# Reading an Interface: A Minibinder Against a LysR-Family Regulator

The target is a transcriptional regulator of the LysR family, from Gammaproteobacteria; the chain used here may be only one domain of it. LysR-type regulators are bacterial proteins that control transcription. The binder is a minibinder of 72 residues. Every structure and every binding outcome below is computed, not measured, so whether any of these designs really binds is unknown.

Target sequence: MIAQKESQPLHFTELQQVHWCALGNGLAEWQARAAADASNSGDEPTLILLGHDTRTRDLIDMALPSLKLPKYRVMEVGSVDAQIDWAEAGFGVAIVPAFSLHPKLNLTSTITPLPDFPTTSLGYIVRQNQVLSRAIKQLLHWVSEEITSSQQTR

Starting binder sequence: STELVYFAVVKPEDVEDLDLSDEELEEKLGGSDPLDNSYIFSMLSRLIKKVGDENITLYAYDNYYKVELRSN

Predicted structure:
Amino acid sequence: MIAQKESQPLHFTELQQVHWCALGNGLAEWQARAAADASNSGDEPTLILLGHDTRTRDLIDMALPSLKLPKYRVMEVGSVDAQIDWAEAGFGVAIVPAFSLHPKLNLTSTITPLPDFPTTSLGYIVRQNQVLSRAIKQLLHWVSEEITSSQQTR
Amino acid sequence: STELVYFAVVKPEDVEDLDLSDEELEEKLGGSDPLDNSYIFSMLSRLIKKVGDENITLYAYDNYYKVELRSN
């Protein structure tokens, strides 16, 4: 007799690896000022970040030193959508997941990949032995297609 | 019967092959990285509507989305 698990084991399907980007103009200039020890020689850097009540903010805070910025201010906002809006309005540089910068947004600010930031996975979880209906299979297929299509930008 | 699909940002090793109950999984996803992205929510909402099955429900939580289909 083989005892089968009654709680069905989970299966994760990755839709996209989560990478980080900076959205906004001026990041490279700020980094150059810090490298040249030229503090106060231009506009004060502003980072647009989520509040401290988010786990995303904790991850970002741990990685911020890798940007090697001079002294900067933080503008805290409540959502990734707000980060994008403020960065596009020219108020600073937002640190956001790359998938949030979908081409349909017609962004005009500089997008700078941040490969030194830690990565995770965006995906979906189902139980391994769950029989999925045609409707759910169709949904997951379309989600996978749209995510894959957006990664092939332009 | 009920079908469940969770959308989340996780490390795959934190969920793959684990025998978590629904409650344990939801507790774990609630402590994961946020899935706070209106593009993903808008995409899911639009595609669920395109499927056209009235028994599909999208639940939006801070750190994950849950898609539920209840069979009649």
């Amino acid at each position: 007799m083989i005892a089968q698990k009654e709680s069905q084991p989970l299966h994760f399907t990755e839709l996209q690896q989560v990478h980080w980007c900076a959205l906004g103009n001026g990041l490279a200039e700020w980094q150059a000022r810090a490298a040249a020890d030229a503090s106060n020689s231009g506009d004060e850097p502003t980072l647009i970040l989520l509040g401290h009540d988010t786990r995303t903010r904790d991850l970002i805070d741990m990685a911020l030193p890798s940007l090697k910025l001079p002294k900067y201010r933080v503008m805290e906002v409540g959502s990734v959508d707000a980060q994008i809006d403020w960065a596009e309005a020219g108020f600073g540089v937002a640190i956001v997941p790359a998938f949030s910068l979908h081409p349909k947004l017609n962004l005009t600010s500089t997008i700078t990949p941040l490969p030194d930031f830690p990565t995770t996975s965006l995906g979906y979880i189902v139980r391994q032995n769950q029989v999925l209906s045609r409707a759910i299979k169709q949904l997951l297929h379309w989600v996978s297609e749209e995510i894959t299509s957006s990664q092939q930008t332009r | 019967s009920t079908e469940l699909v969770y959308f989340a940002v996780v490390k795959p090793e934190d969920v793959e092959d684990l025998d978590l109950s629904d409650e344990e999984l939801e507790e774990k996803l609630g402590g994961s990285d946020p899935l706070d992205n209106s593009y993903i929510f808008s995409m899911l909402s639009r595609l669920i509507k395109k499927v056209g099955d009235e028994n599909i429900t999208l639940y939006a939580y801070d750190n994950y989305y849950k898609v539920e289909l209840r069979s009649n």

In the starting model, the binder's first strand lies alongside a target strand. Binder Tyr6, Ala8 and Val10 pair through their backbones with target Ile125, Gly123 and Ser121, while binder Val5, Phe7 and Val9 place nonpolar side chains against target Tyr124, Leu140, Val18 and Leu122. The loop that follows runs along target Leu10, His11 and Phe12, held partly by backbone hydrogen bonds from binder Asp17 and Leu18. In the binder's first helix, Asp22 forms a salt bridge with target Arg127, and Leu25 and Leu29 rest on target Ile125. The second helix sets Met43, Leu47, Ile48 and Val51 against a target helical surface that includes Leu139, Trp142 and Val143, with Arg46 paired to target Glu146.

Each mutant below is compared with the template, meaning the best design so far. A change is carried forward only when the mutant replaces the template.

## 1. Val67Ile

Were the binder to take on Val67Ile, the predicted result would be no change in binding. The template stays as it is.

Position 67 is in the binder's third strand, where valine only grazes target Ile136 and Leu139. The longer isoleucine settles against Leu139. Elsewhere, binder Ser38 loses its hydrogen bond to target Asp81. One nonpolar side chain replaces another here, and the small gain in packing is probably too modest to matter at the rim of the interface.

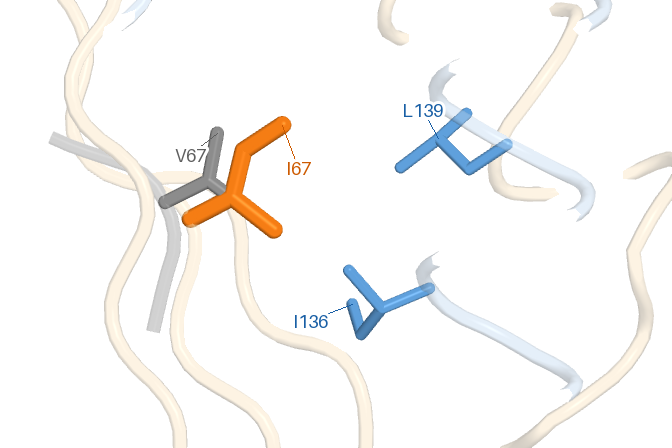
Val67Ile in close-up, with the old side chain in gray, the new one in orange and target residues Ile136 and Leu139 in blue. Dashes in these pictures mark polar contacts in a single prediction; the description keeps to bonds found in a majority of the models.

## 2. Leu18Ala + Tyr39Glu

Leu18Ala + Tyr39Glu: binder predicted to be on par with the template, which is kept.

Leu18 sits in the loop after the first strand and meets target Leu10 through a backbone hydrogen bond. Alanine keeps that bond, as expected when the side chain is not what makes the contact. Tyr39, in the second helix, starts with hydrogen bonds to target His102 and Glu146 and also packs against His102. Glutamate keeps both contacts with His102 but loses the one with Glu146, a residue of like charge. The two changes are tested together, so their separate effects remain unknown.

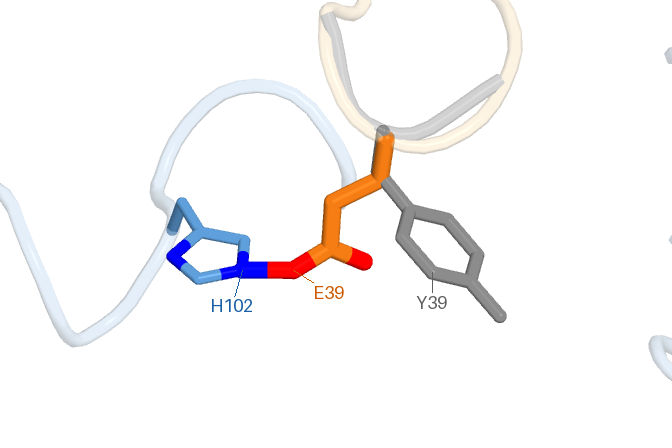
Tyr39Glu in close-up near target residue His102, with the old binder laid onto the new pose.

## 3. Val9Ala

In this model, Val9Ala renders the binder no more or less sticky toward the target. The template is unchanged.

Val9 is in the first strand, its side chain against target Val18 and Leu122. Alanine is smaller and merely brushes those residues, along with Thr120 and Ser121. Losing nonpolar contact would ordinarily be expected to cost something, yet the prediction shows no clear penalty. The contacts do not explain why.

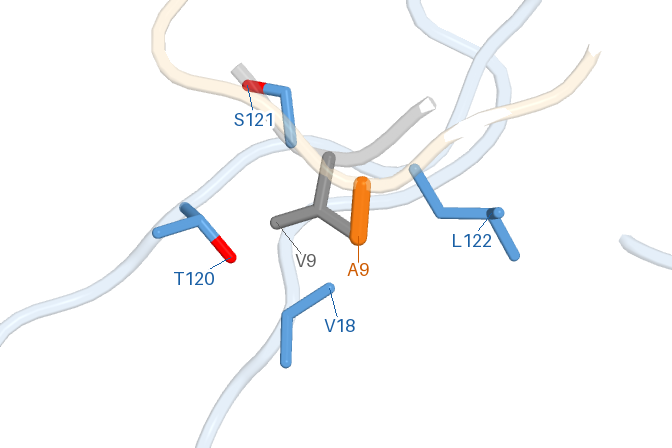
Val9Ala in close-up, with target residues Val18, Thr120, Ser121 and Leu122.

## 4. Glu3Asp + Asp22Glu

Predicted binding after Glu3Asp + Asp22Glu is on par with that of the template, so neither change is carried forward.

Both changes preserve negative charge and alter only side-chain length. At the start of the first strand, the shorter Asp3 keeps its hydrogen bonds to target Ser133 and its contact with Leu132, but gives up Gln130 and Ser133 packing for Ile136. In the first helix, Glu22 no longer holds the salt bridge that Asp22 makes with target Arg127. Retained polar contacts at position 3 may help offset that loss, but the paired test cannot show it.

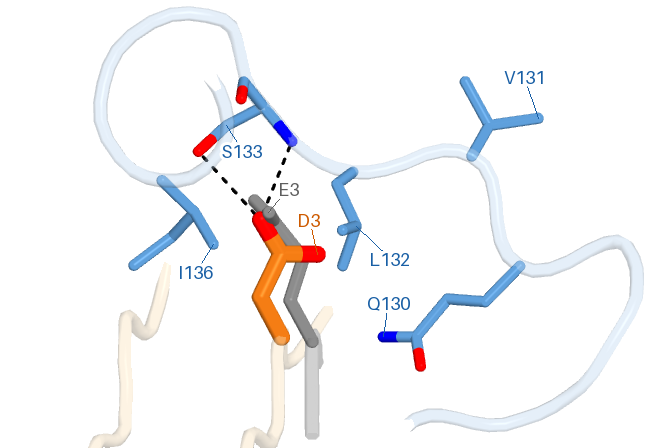
Glu3Asp in close-up, with target residues Gln130, Val131, Leu132, Ser133 and Ile136.

## 5. Asp19His + Tyr39Phe

The predicted affinity of the Asp19His + Tyr39Phe mutant, set against the template, comes out even. The template stands.

Asp19 is a loop residue lying against target Lys5 and Pro9. Histidine moves to Glu6 and Pro9, and its side chain hydrogen-bonds to the backbone of Ser7. At position 39, phenylalanine keeps the packing on target His102 but, lacking tyrosine's hydroxyl, makes neither of the old hydrogen bonds. Polar contacts are thus gained at one site and lost at the other, which may be why the total hardly moves.

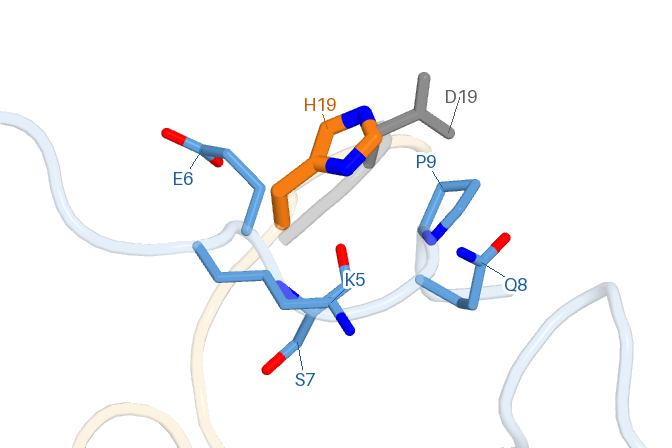
Asp19His in close-up, with target residues Lys5, Glu6, Ser7, Gln8 and Pro9.

## 6. Pro12Ser

The Pro12Ser mutant shows unchanged binding in the prediction, and the template is retained.

Pro12 is in the loop just after the first strand, where it contacts target Phe12 and Ser121. Serine is smaller and more polar; it stays against Phe12 but loses Ser121. Binder Val9 also loses its packing on target Val18. The surviving contact with the aromatic Phe12 may be enough to keep this spot serviceable.

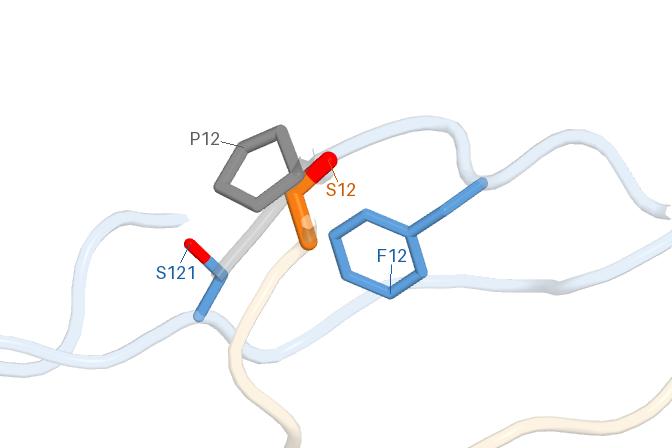
Pro12Ser in close-up, with target residues Phe12 and Ser121.

## 7. Leu4Met + Tyr39Arg

Were the binder to take on Leu4Met + Tyr39Arg, the model expects no change in binding. Both positions keep their template residues.

Leu4, in the first strand, only skims target Ile125, Val126 and Gln130, and methionine does the same. At position 39, arginine still lies over target His102 but makes no hydrogen bond to His102 or Glu146. A positive charge might be expected to suit the negatively charged Glu146, yet no salt bridge appears in the model. As the changes come together, the level result cannot be divided between them.

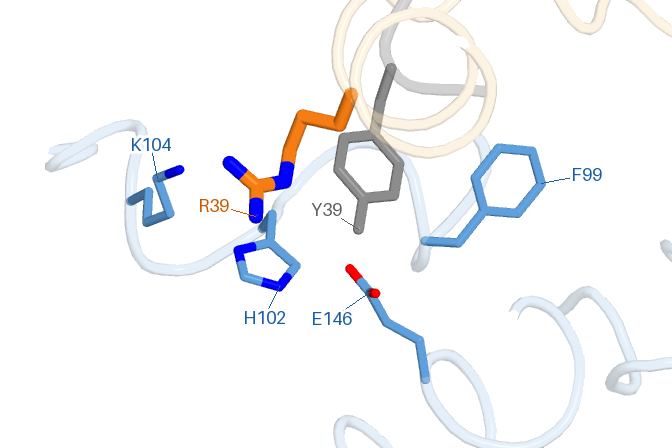
Tyr39Arg in close-up, with target residues Phe99, His102, Lys104 and Glu146.

## 8. Val67Tyr

Val67Tyr: binder predicted to be on par with the template. The change is not adopted.

This returns to the third-strand position where isoleucine was tried. Tyrosine, much larger and aromatic, also packs against target Leu139. Around it, binder Phe7 and Leu44 gain contact with target Val143, while Met43 loses contact with that same residue. Like isoleucine, tyrosine finds a neighbor without a predicted benefit, which suggests that extra size at position 67 adds little.

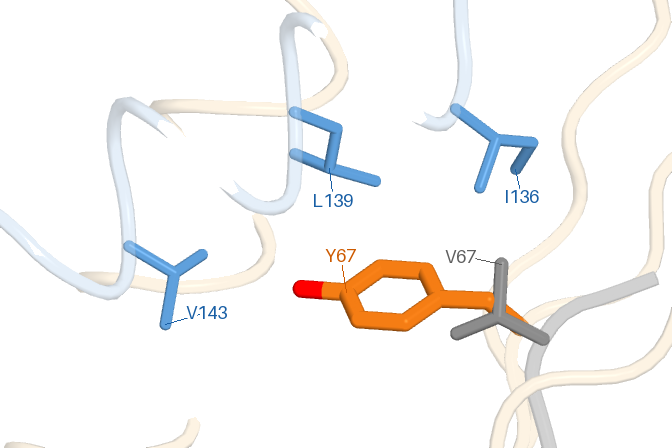
Val67Tyr in close-up, with target residues Ile136, Leu139 and Val143.

## 9. Val9Ser + Tyr39Leu

In this model, Val9Ser + Tyr39Leu makes the binder no more or less sticky toward the target. The template remains in place.

In the first strand, serine exchanges valine's packing on target Val18 and Leu122 for a hydrogen bond to Thr120. In the second helix, leucine keeps contact with target His102 but cannot make tyrosine's side-chain hydrogen bonds. A polar contact may compensate for lost nonpolar packing at position 9, although the simultaneous change at 39 leaves that open.

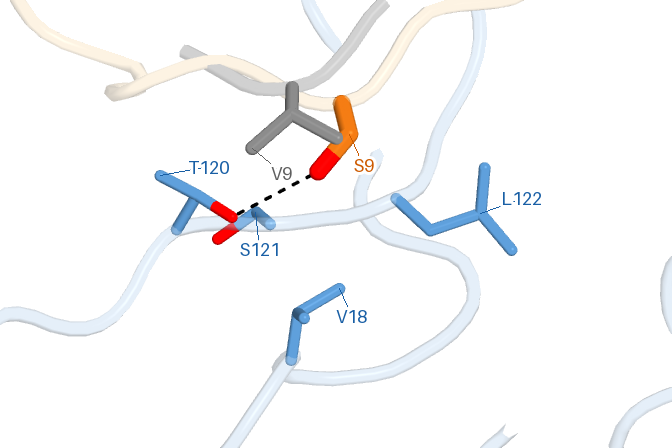
Val9Ser in close-up, with target residues Val18, Thr120, Ser121 and Leu122.

## 10. Asp33Glu + Pro34Ile

Predicted binding after Asp33Glu + Pro34Ile is better than that of the template. Both changes are carried forward, and this mutant becomes the new template.

The two residues are neighbors in the loop before the second helix. Asp33 barely reaches target Arg55, Leu59 and Thr120. The longer glutamate packs on Leu59 and Thr120 and hydrogen-bonds to Thr120. Pro34 rests on target Arg55, whereas Ile34 packs on Thr54 and Thr56 and adds a hydrogen bond from its backbone to Thr56. A fuller set of contacts plausibly accounts for the gain, but the pair cannot reveal which change contributes more.

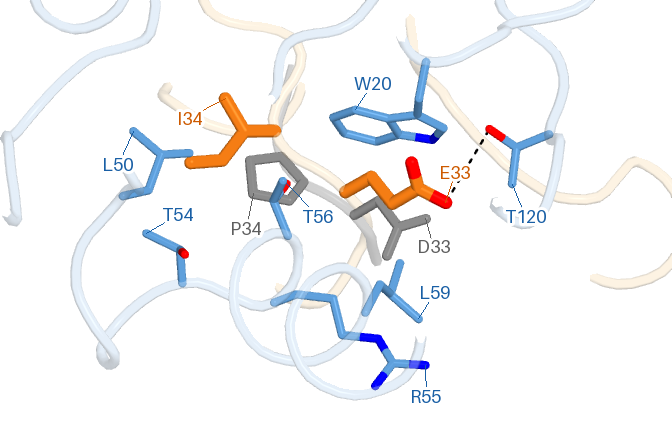
Asp33Glu and Pro34Ile in close-up, with target residues Trp20, Leu50, Thr54, Arg55, Thr56, Leu59 and Thr120.

## 11. Leu29Trp + Lys50Val

The predicted affinity of the Leu29Trp + Lys50Val mutant, set against the template, comes out far behind. Both changes are dropped.

Leu29 is in the first helix, against target Ile125, and tryptophan keeps that contact. Lys50 is in the second helix, against target Trp142, and valine keeps that one. The damage shows nearby: binder Leu25 loses target Ile125, and Glu33 loses Leu59. Tryptophan's bulk may disturb its surroundings, but the direct contacts do not explain so large a loss, and neither change can be singled out.

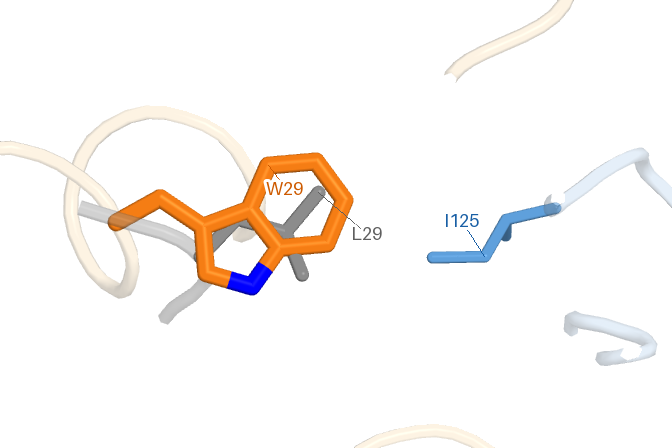
Leu29Trp in close-up, with target residue Ile125.

## 12. Asp14Glu

The Asp14Glu mutant shows unchanged binding in the prediction. The template keeps aspartate.

Asp14 is in the loop after the first strand and has no steady contact with the target. Glutamate carries the same charge on a longer side chain and forms a salt bridge with target Arg55. The attraction is sensible chemistry, but freeing both charged groups from water has a cost, which may cancel the benefit.

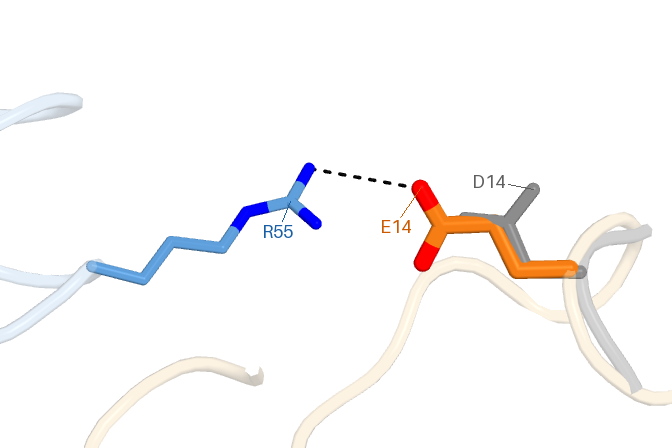
Asp14Glu in close-up, with target residue Arg55.

## 13. Leu25Met

Were the binder to take on Leu25Met, the predicted result would be no change in binding. Leucine stays in the template.

Leu25, in the first helix, touches target Leu10 and Ile125. Methionine remains against Leu10 but leaves Ile125, and binder Glu33 loses its hydrogen bond to target Thr120. Since both side chains are nonpolar and similar in size, the swap is probably mild enough to be absorbed.

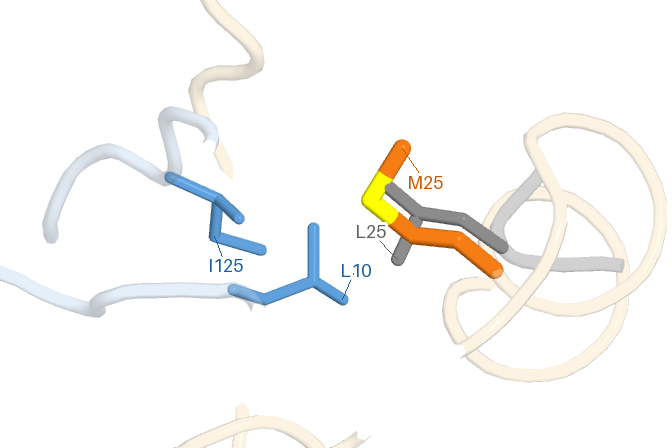
Leu25Met in close-up, with target residues Leu10 and Ile125.

## 14. Leu4Ala + Leu47Phe

Leu4Ala + Leu47Phe: binder predicted to be on par with the template, which does not change.

At position 4, alanine grazes the same target residues as leucine: Ile125, Val126 and Gln130. In the second helix, Leu47 packs on target Trp142 and Val143; the larger Phe47 reaches Leu139 and Glu146 as well. Binder Asp53, however, loses its contact with target Ala135. The added aromatic surface brings no clear predicted gain in this combination, and the contacts do not settle why.

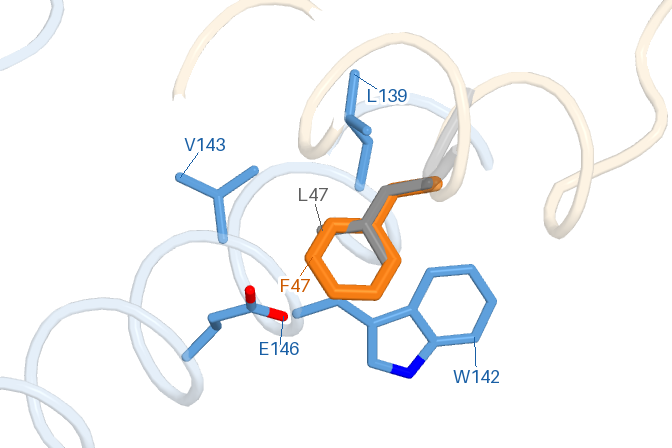
Leu47Phe in close-up, with target residues Leu139, Trp142, Val143 and Glu146.

## 15. Leu29Phe + Tyr39Glu

In this model, Leu29Phe + Tyr39Glu leaves the binder no more or less sticky toward the target. Neither change enters the template.

Phenylalanine at position 29 keeps the packing on target Ile125 and adds a hydrogen bond from its backbone to Arg55. Glutamate at position 39 now only brushes target His102, which the template's tyrosine packs against. Phe29 is smaller than the tryptophan tried earlier, which may make it easier to fit, but the partner changes differ, so the comparison is only suggestive.

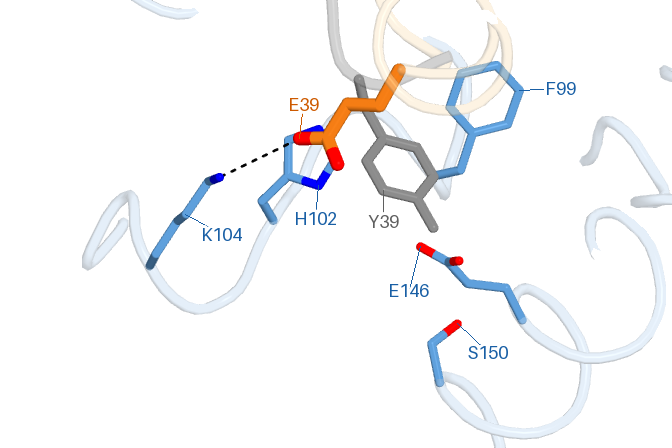
Tyr39Glu in close-up, with target residues Phe99, His102, Lys104, Glu146 and Ser150.

## 16. Ala8Tyr

Predicted binding after Ala8Tyr is worse than that of the template. Alanine is kept.

Ala8 sits in the middle of the first strand, paired through its backbone with target Gly123. Tyrosine preserves that pairing, but its large side chain gains no target contact of its own. Meanwhile binder Glu33 leaves target Leu59 and Thr120 and turns to Arg55 and Thr56. The likeliest reason for the loss is size: a bulky ring replaces a very small side chain in a closely paired strand.

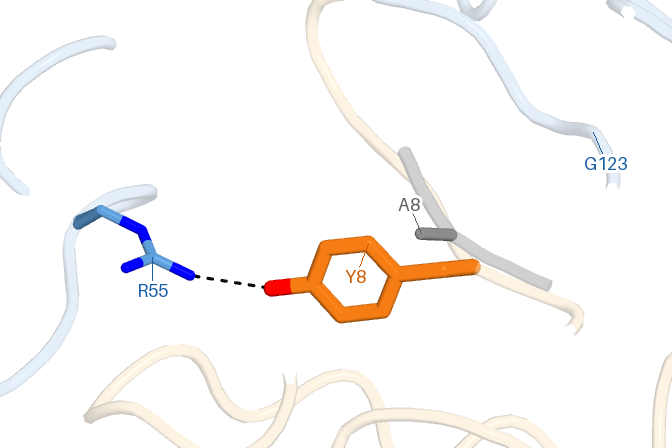
Ala8Tyr in close-up, with target residues Arg55 and Gly123.

## 17. Glu33Tyr

The predicted affinity of the Glu33Tyr mutant, set against the template, comes out ahead. The change is carried forward, making this mutant the template.

Glu33 packs on target Leu59 and Thr120 and hydrogen-bonds to Thr120. Tyrosine gives up that hydrogen bond but gains one to Arg55, and it packs on Arg55, Thr56, Leu59 and Thr120 together. Binder Asp14 also forms a salt bridge with Arg55. Because this is a single change, the gain belongs to it; the broad aromatic side chain, covering more of the target, is the probable reason.

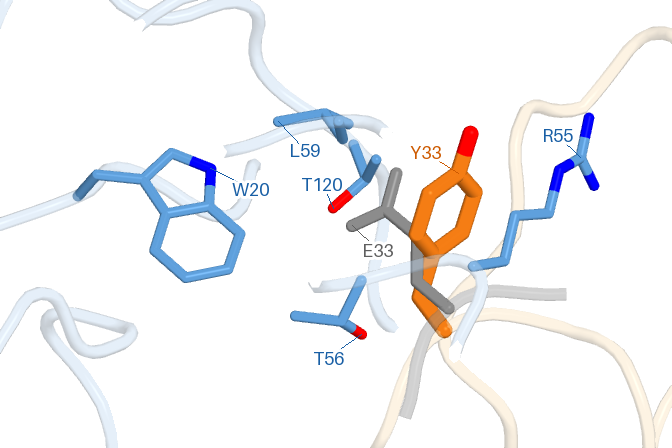
Glu33Tyr in close-up, with target residues Trp20, Arg55, Thr56, Leu59 and Thr120.

## The best design and what the target wants

The best design carries Asp33Tyr + Pro34Ile relative to the start, and its predicted binding is far better than the starting design's.

Final binder sequence: STELVYFAVVKPEDVEDLDLSDEELEEKLGGSYILDNSYIFSMLSRLIKKVGDENITLYAYDNYYKVELRSN

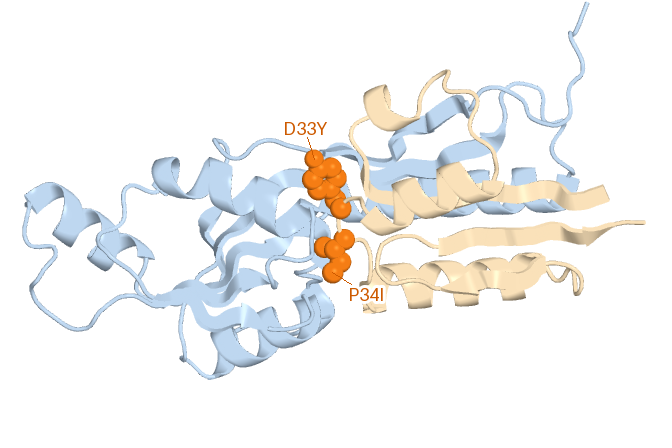
The whole final complex, with the target in pale blue, the binder in pale orange and the side chains that differ from the start as orange spheres.

The predictions favor filling the target surface around Arg55, Thr56, Leu59 and Thr120. Binder position 33 does this best with tyrosine, which combines aromatic packing with a hydrogen bond; glutamate is the weaker choice in a direct comparison. Isoleucine at position 34 belongs to the favored solution, though its own share is unproven because it arrives with a change at 33.

The first strand supplies backbone pairing through Tyr6, Ala8 and Val10. Position 8 should stay small, since tyrosine there is predicted to weaken binding even with the pairing intact. Position 9 is more forgiving: alanine alone holds level, as does serine alongside a change at 39.

In the helices, nonpolar side chains at 25, 29, 47, 48 and 51 cover target Ile125, Leu139, Trp142 and their neighbors. Methionine is tolerated at 25, and phenylalanine at 29 and 47 within paired mutants. Tryptophan at 29 together with valine at 50 is best avoided, without assigning blame to either. Position 39 accepts varied side chains in the combinations tried, but never on its own, so its tolerance remains provisional.

The broader lesson is that a new contact is not automatically a gain. Glutamate at 14 acquires a salt bridge, and larger residues at 67 acquire packing, yet predicted binding stays level. For this target, the predictions favor a well-filled loop at 33 and 34, a slim residue at 8 and restraint elsewhere.